Editing an antibody Fv against Butyrophilin-like protein 1

The target is Butyrophilin-like protein 1 from Cricetulus griseus: MHIRWYRARLTPAVLVFHDGQEQGDVQMPEYRGRTRLVRDAIATGDVTLQIQQVQASDDGLYHCQVTHGFTSQEAVIELCVKGM

The starting Fv, numbered sequentially along each chain: VH: QVQLKQSGAELVRPGASVKLSCKASGYTFTSHLLNWLKKRPGQGLEWIARIEPKIDFVYYNENFKDKATLTAEKSSSNVYMQLSSLTSEDSAVYFCARETVVDEDDGPDQLDVWGTGTTVTVSS VL: DIVMTQSQKFMSTSGGDRVSITCKTSQNIYNYLAWFQQKPGQSPKLLIYSASNRNTGVSDRFTGSGSGTEFIFTISYAQSEDLADYFCHQNFLSPLTFGAGTKLELK

Every structure and binding effect described here is a computed prediction, and none has been measured.

1. How does a variant with heavy E99N and heavy D112A bind compared with the starting design? Prediction: It binds more tightly and becomes the incumbent, the design that further edits build on. Heavy position 99 only grazes target Leu10 with either side chain, and heavy 112 has no lasting contact before or after. Elsewhere, heavy Tyr59 trades a hydrogen bond to target Arg4 for contact with target Ser72. Removing negative charge from CDR-H3 may suit the loop, but the contacts neither explain the gain nor single out an edit.

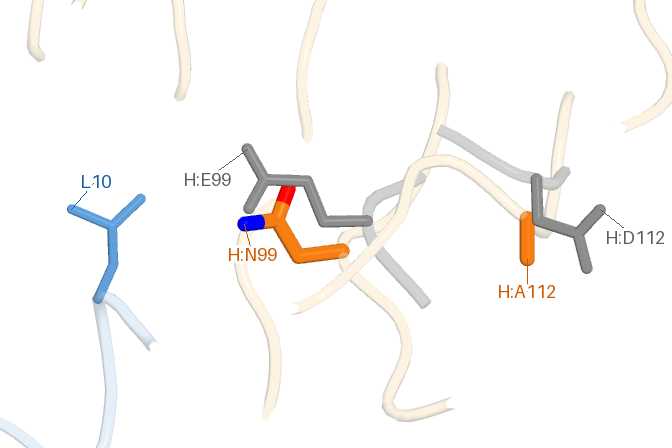
Heavy E99N and D112A with target Leu10, showing old side chains in gray, new ones in orange and target residues in blue. Dashes in these pictures mark polar contacts in a single prediction; the discussion ignores those that don't recur across predictions.

2. Do heavy R50K and light Y30N make a better binder than the incumbent? Prediction: No, a far poorer one, and both are dropped. Heavy Lys50 rests against target Leu10 as the arginine does, while light Asn30 hardly reaches target Leu61, which the tyrosine covers. Losing either arginine's broad, flat tip or tyrosine's ring could be costly, and this step cannot separate them.

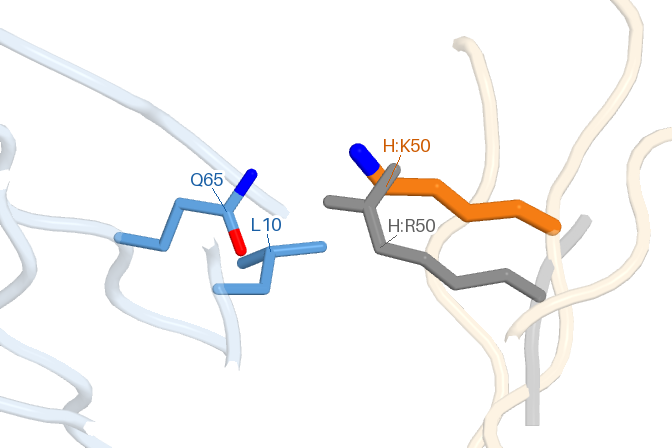
Heavy R50K with target Leu10 and Gln65.

3. Is light Y30D worth making? Prediction: Not for binding, as little change is expected, so the tyrosine stays. Aspartate, like asparagine, gives up most of this CDR-L1 position's contact with target Leu61. That contact therefore looks dispensable, which casts suspicion on heavy R50K in step 2, although that edit is not tested alone.

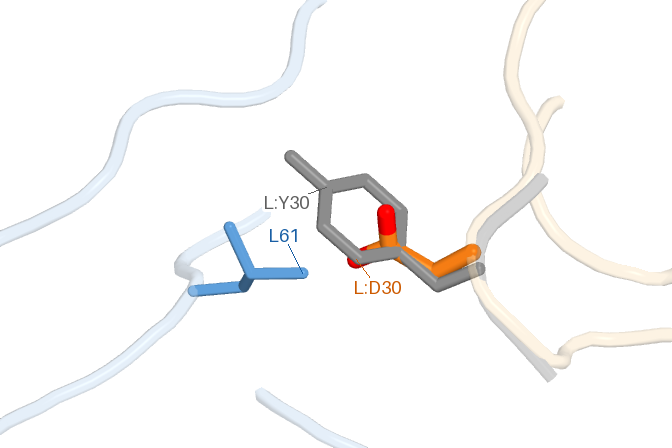
Light Y30D with target Leu61.

4. Does binding survive heavy K54R intact? Prediction: Yes, and it improves, so the edit joins the incumbent. Both side chains lie against target Asp25 and Val26, but arginine adds a salt bridge from CDR-H2 to Asp25. Its longer reach and ability to pair with a carboxylate plausibly account for the gain, which comes even as heavy Leu33 loses touch with target Thr11.

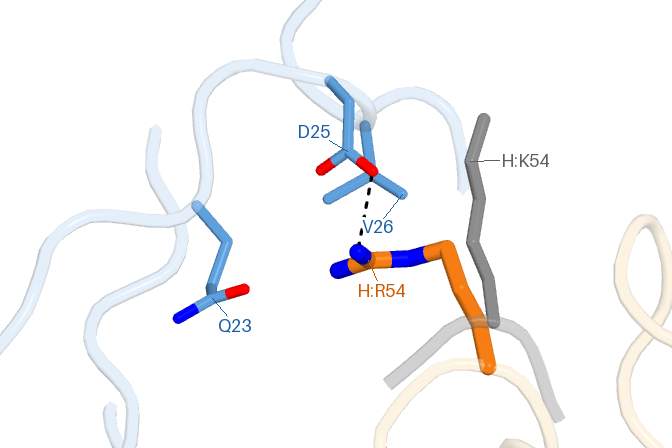
Heavy K54R with target Gln23, Asp25 and Val26.

5. Is the effect of heavy Y59R on affinity positive, negative or null? Prediction: Negative, and the incumbent stands. Arginine keeps the tyrosine's contact with target Gln65 but loses target Ser72. It forms hydrogen bonds to target Thr67 and the backbone of target Val66 and Gln73, while heavy Arg50 gains one to Gln65. These bonds may not repay the cost of stripping water from a charged, flexible side chain and holding it still.

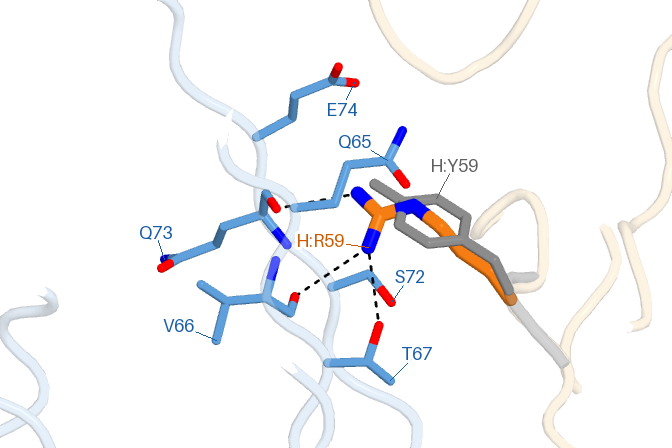
Heavy Y59R with target Gln65, Val66, Thr67, Ser72, Gln73 and Glu74.

6. Does the light F92Y variant lose affinity for the target? Prediction: Yes, affinity falls, so phenylalanine stays. Either ring in this CDR-L3 position sits against target His63 and Val76, with a backbone hydrogen bond to His63. The unchanged contacts offer no explanation, though the added hydroxyl may be unwelcome beside a partly hydrophobic patch.

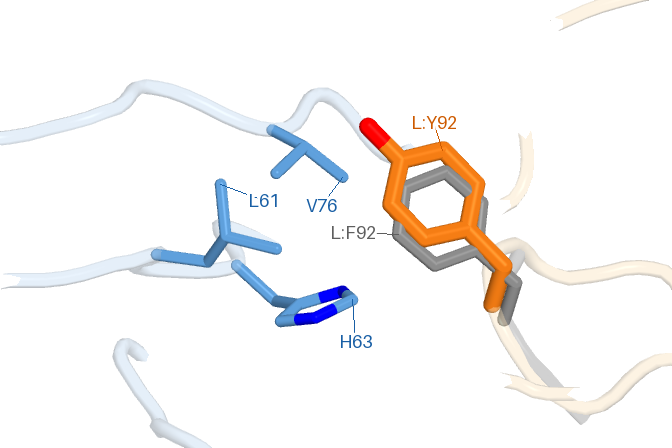
Light F92Y with target Leu61, His63 and Val76.

7. How does the heavy D103T variant bind compared with the incumbent? Prediction: About as tightly, and the edit is not kept. Heavy position 103 hydrogen-bonds to target Arg9 through its backbone, which threonine also supplies, and this probably explains the tolerance. A new backbone bond from heavy Asp105 to the same arginine brings no evident benefit.

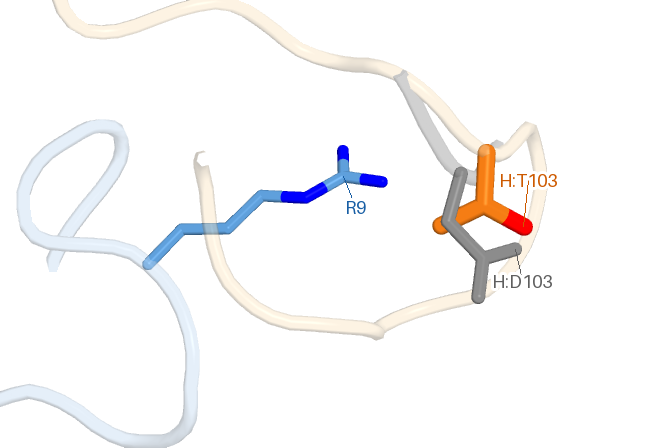
Heavy D103T with target Arg9.

8. Is the light P95K version a better binder than the incumbent? Prediction: Yes, it is, and it takes over. Proline makes no steady contact, and lysine merely brushes target Glu74. Next door, light Ser94 gains a backbone hydrogen bond to target Tyr6, while light Leu93 lets go of target Ala75 and Val76. Heavy Leu33 regains target Thr11, and heavy Ile55 meets target Gln23. Proline restricts the backbone, so replacing it may let CDR-L3 settle into a better fit.

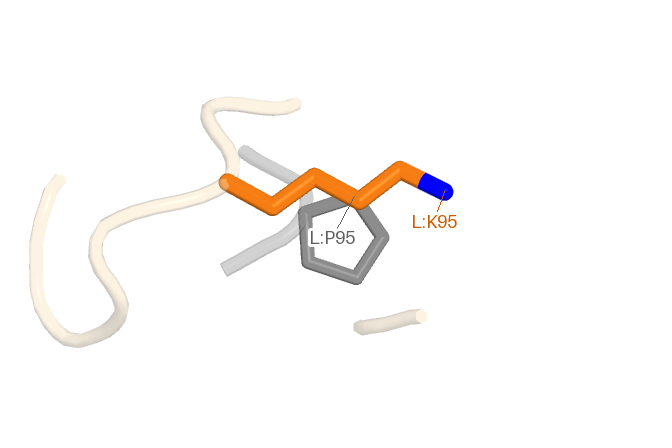
Light P95K, with no target residue near enough to be drawn.

9. Would light F92L be worthwhile? Prediction: Probably not, since binding is expected to fall sharply, and the incumbent holds. Leucine still touches target His63 and Val76 and keeps the backbone bond to His63, while light Lys95 adds a backbone bond to target Glu74. Nothing in those contacts accounts for the drop. Read alongside step 6, it suggests that the site prefers a flat aromatic ring without a polar tip.

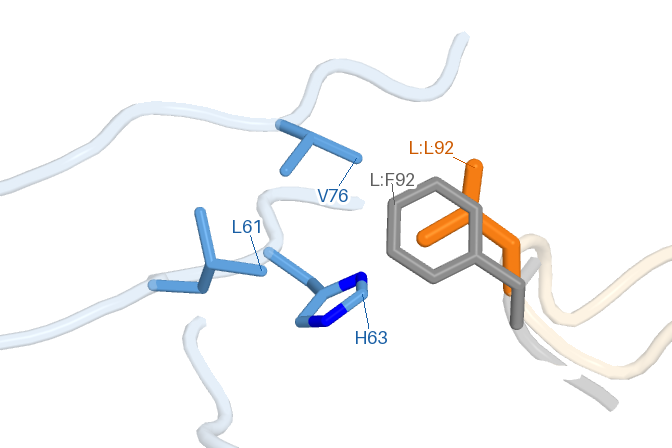
Light F92L with target Leu61, His63 and Val76.

10. Does binding come through light Y32I intact? Prediction: Yes, essentially unchanged, and the edit is left behind. The tyrosine only skims target Ala8, and isoleucine has no persistent contact, so there is probably little to lose. Heavy Tyr60 picks up contact with target Phe70, to no apparent advantage.

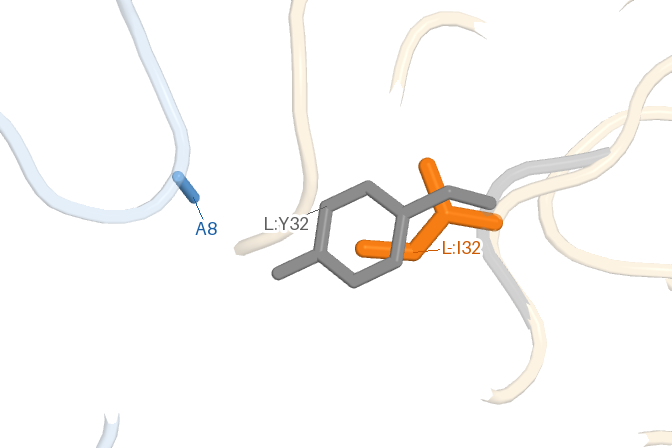
Light Y32I with target Ala8.

11. Does heavy F57Y have a positive, negative or null effect on affinity? Prediction: Null, so phenylalanine remains. Both rings lean on target His2 and His18, while tyrosine turns a packing contact with target Thr67 into a hydrogen bond. Heavy Glu52 also gains a bond to target Thr11. The new bonds may simply replace ones these groups would make with water.

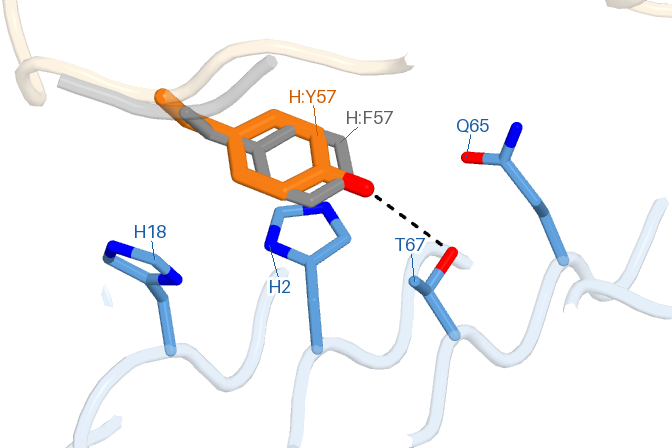
Heavy F57Y with target His2, His18, Gln65 and Thr67.

12. Does heavy Q110E cost any affinity? Prediction: No, affinity is preserved, but without a gain the incumbent stays. Neither glutamine nor glutamate engages the target steadily from this CDR-H3 position, which is probably why the added charge matters little.

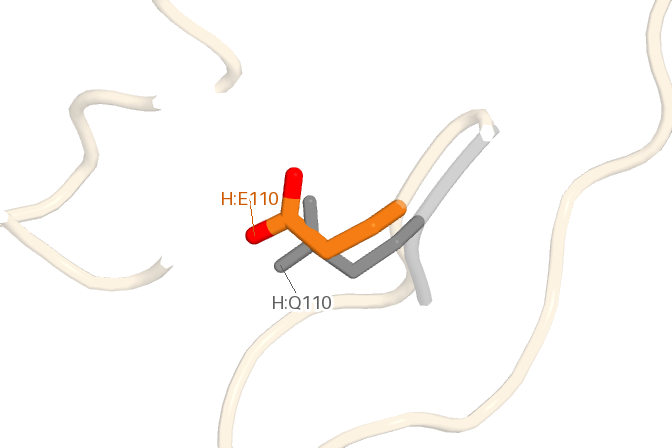
Heavy Q110E, with no target residue near enough to be drawn.

13. How does the heavy D109K variant compare with the incumbent in binding? Prediction: It binds more weakly and is set aside. The aspartate lies against target Arg9 and forms a salt bridge with it, whereas lysine finds no stable partner. Heavy Val101 and Asp103 lose their hold on Arg9 too. Reversing the charge likely repels the arginine and loosens the loop's wider grip on it.

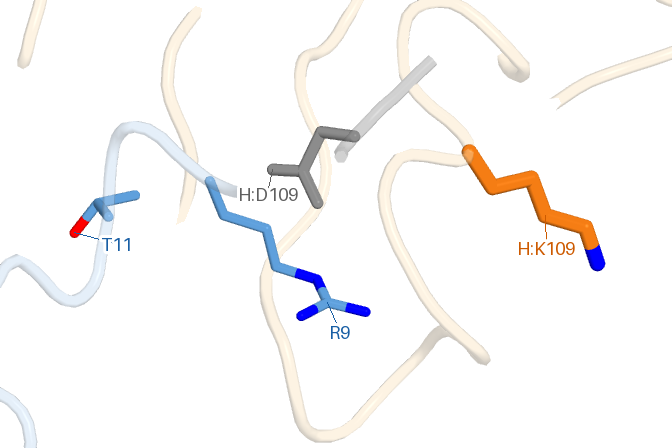
Heavy D109K with target Arg9 and Thr11.

14. Do heavy L33Y and heavy D109F together give a better binder? Prediction: No, a much poorer one, and neither is kept. Heavy Tyr33 retains leucine's contacts with target Leu10 and Thr11 and adds hydrogen bonds to target Arg4 and Thr11. Heavy Phe109 meets target Tyr6 and Leu10 but forfeits the salt bridge to target Arg9. Heavy Asp103 again loses its bond to Arg9, and heavy Ile55 parts from target His18 and Gln23. The missing bridge echoes step 13, though the bulkier tyrosine may also contribute.

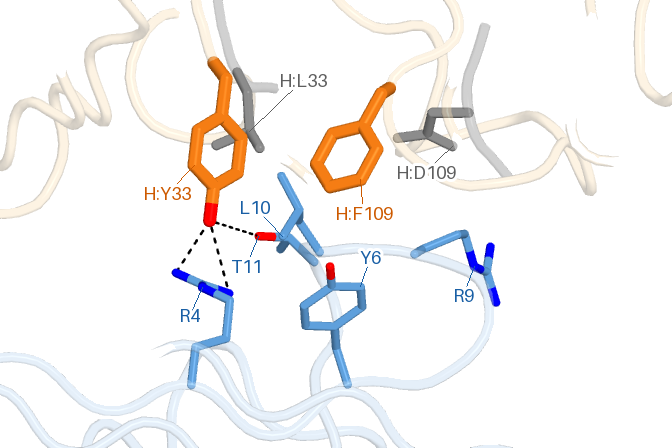
Heavy L33Y and D109F with target Arg4, Tyr6, Arg9, Leu10 and Thr11.

15. Is it worth combining heavy R54K with heavy A112G? Prediction: Not for binding, which is expected to stay about level, so the incumbent remains. Heavy Lys54 keeps contact with target Val26 but loses target Asp25, and heavy 112 has no steady contact either way. The incumbent's model no longer shows the salt bridge from step 4, which may be why returning to lysine seems harmless. The glycine could also be masking a loss.

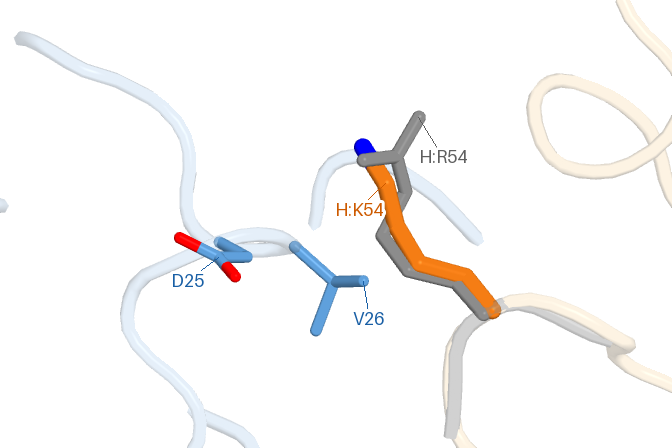
Heavy R54K with target Asp25 and Val26.

The best design overall carries heavy K54R, E99N and D112A with light P95K. It is predicted to bind far better than the start, with moderate confidence in the modelled interface.

Its sequence: VH: QVQLKQSGAELVRPGASVKLSCKASGYTFTSHLLNWLKKRPGQGLEWIARIEPRIDFVYYNENFKDKATLTAEKSSSNVYMQLSSLTSEDSAVYFCARNTVVDEDDGPDQLAVWGTGTTVTVSS VL: DIVMTQSQKFMSTSGGDRVSITCKTSQNIYNYLAWFQQKPGQSPKLLIYSASNRNTGVSDRFTGSGSGTEFIFTISYAQSEDLADYFCHQNFLSKLTFGAGTKLELK

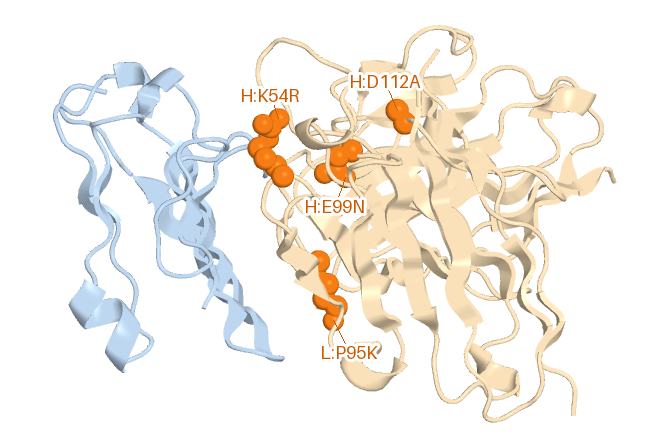
The final complex, with the target in pale blue, the binder in pale orange and side chains that differ from the start as orange spheres.

So what does this target want? The predictions favor an acidic side chain at heavy 109 facing target Arg9, supported by heavy Val101 and the backbones of heavy 103 and 107. They favor phenylalanine at light 92 against target His63 and Val76, and tyrosine over arginine at heavy 59 beside target Gln65 and Ser72. Heavy Leu33 and Arg50, both against target Leu10, look safest left alone, although that evidence comes from paired edits.

Predicted gains come with lysine replacing proline at light 95, with the joint removal of acids at heavy 99 and 112, and, perhaps depending on context, with arginine at heavy 54 near target Asp25. Light 30 and 32 and heavy 57, 103 and 110 tolerate the single edits tried. The predictions argue against breaking the salt bridge to target Arg9, putting leucine or tyrosine at light 92, or assuming that extra hydrogen bonds mean tighter binding.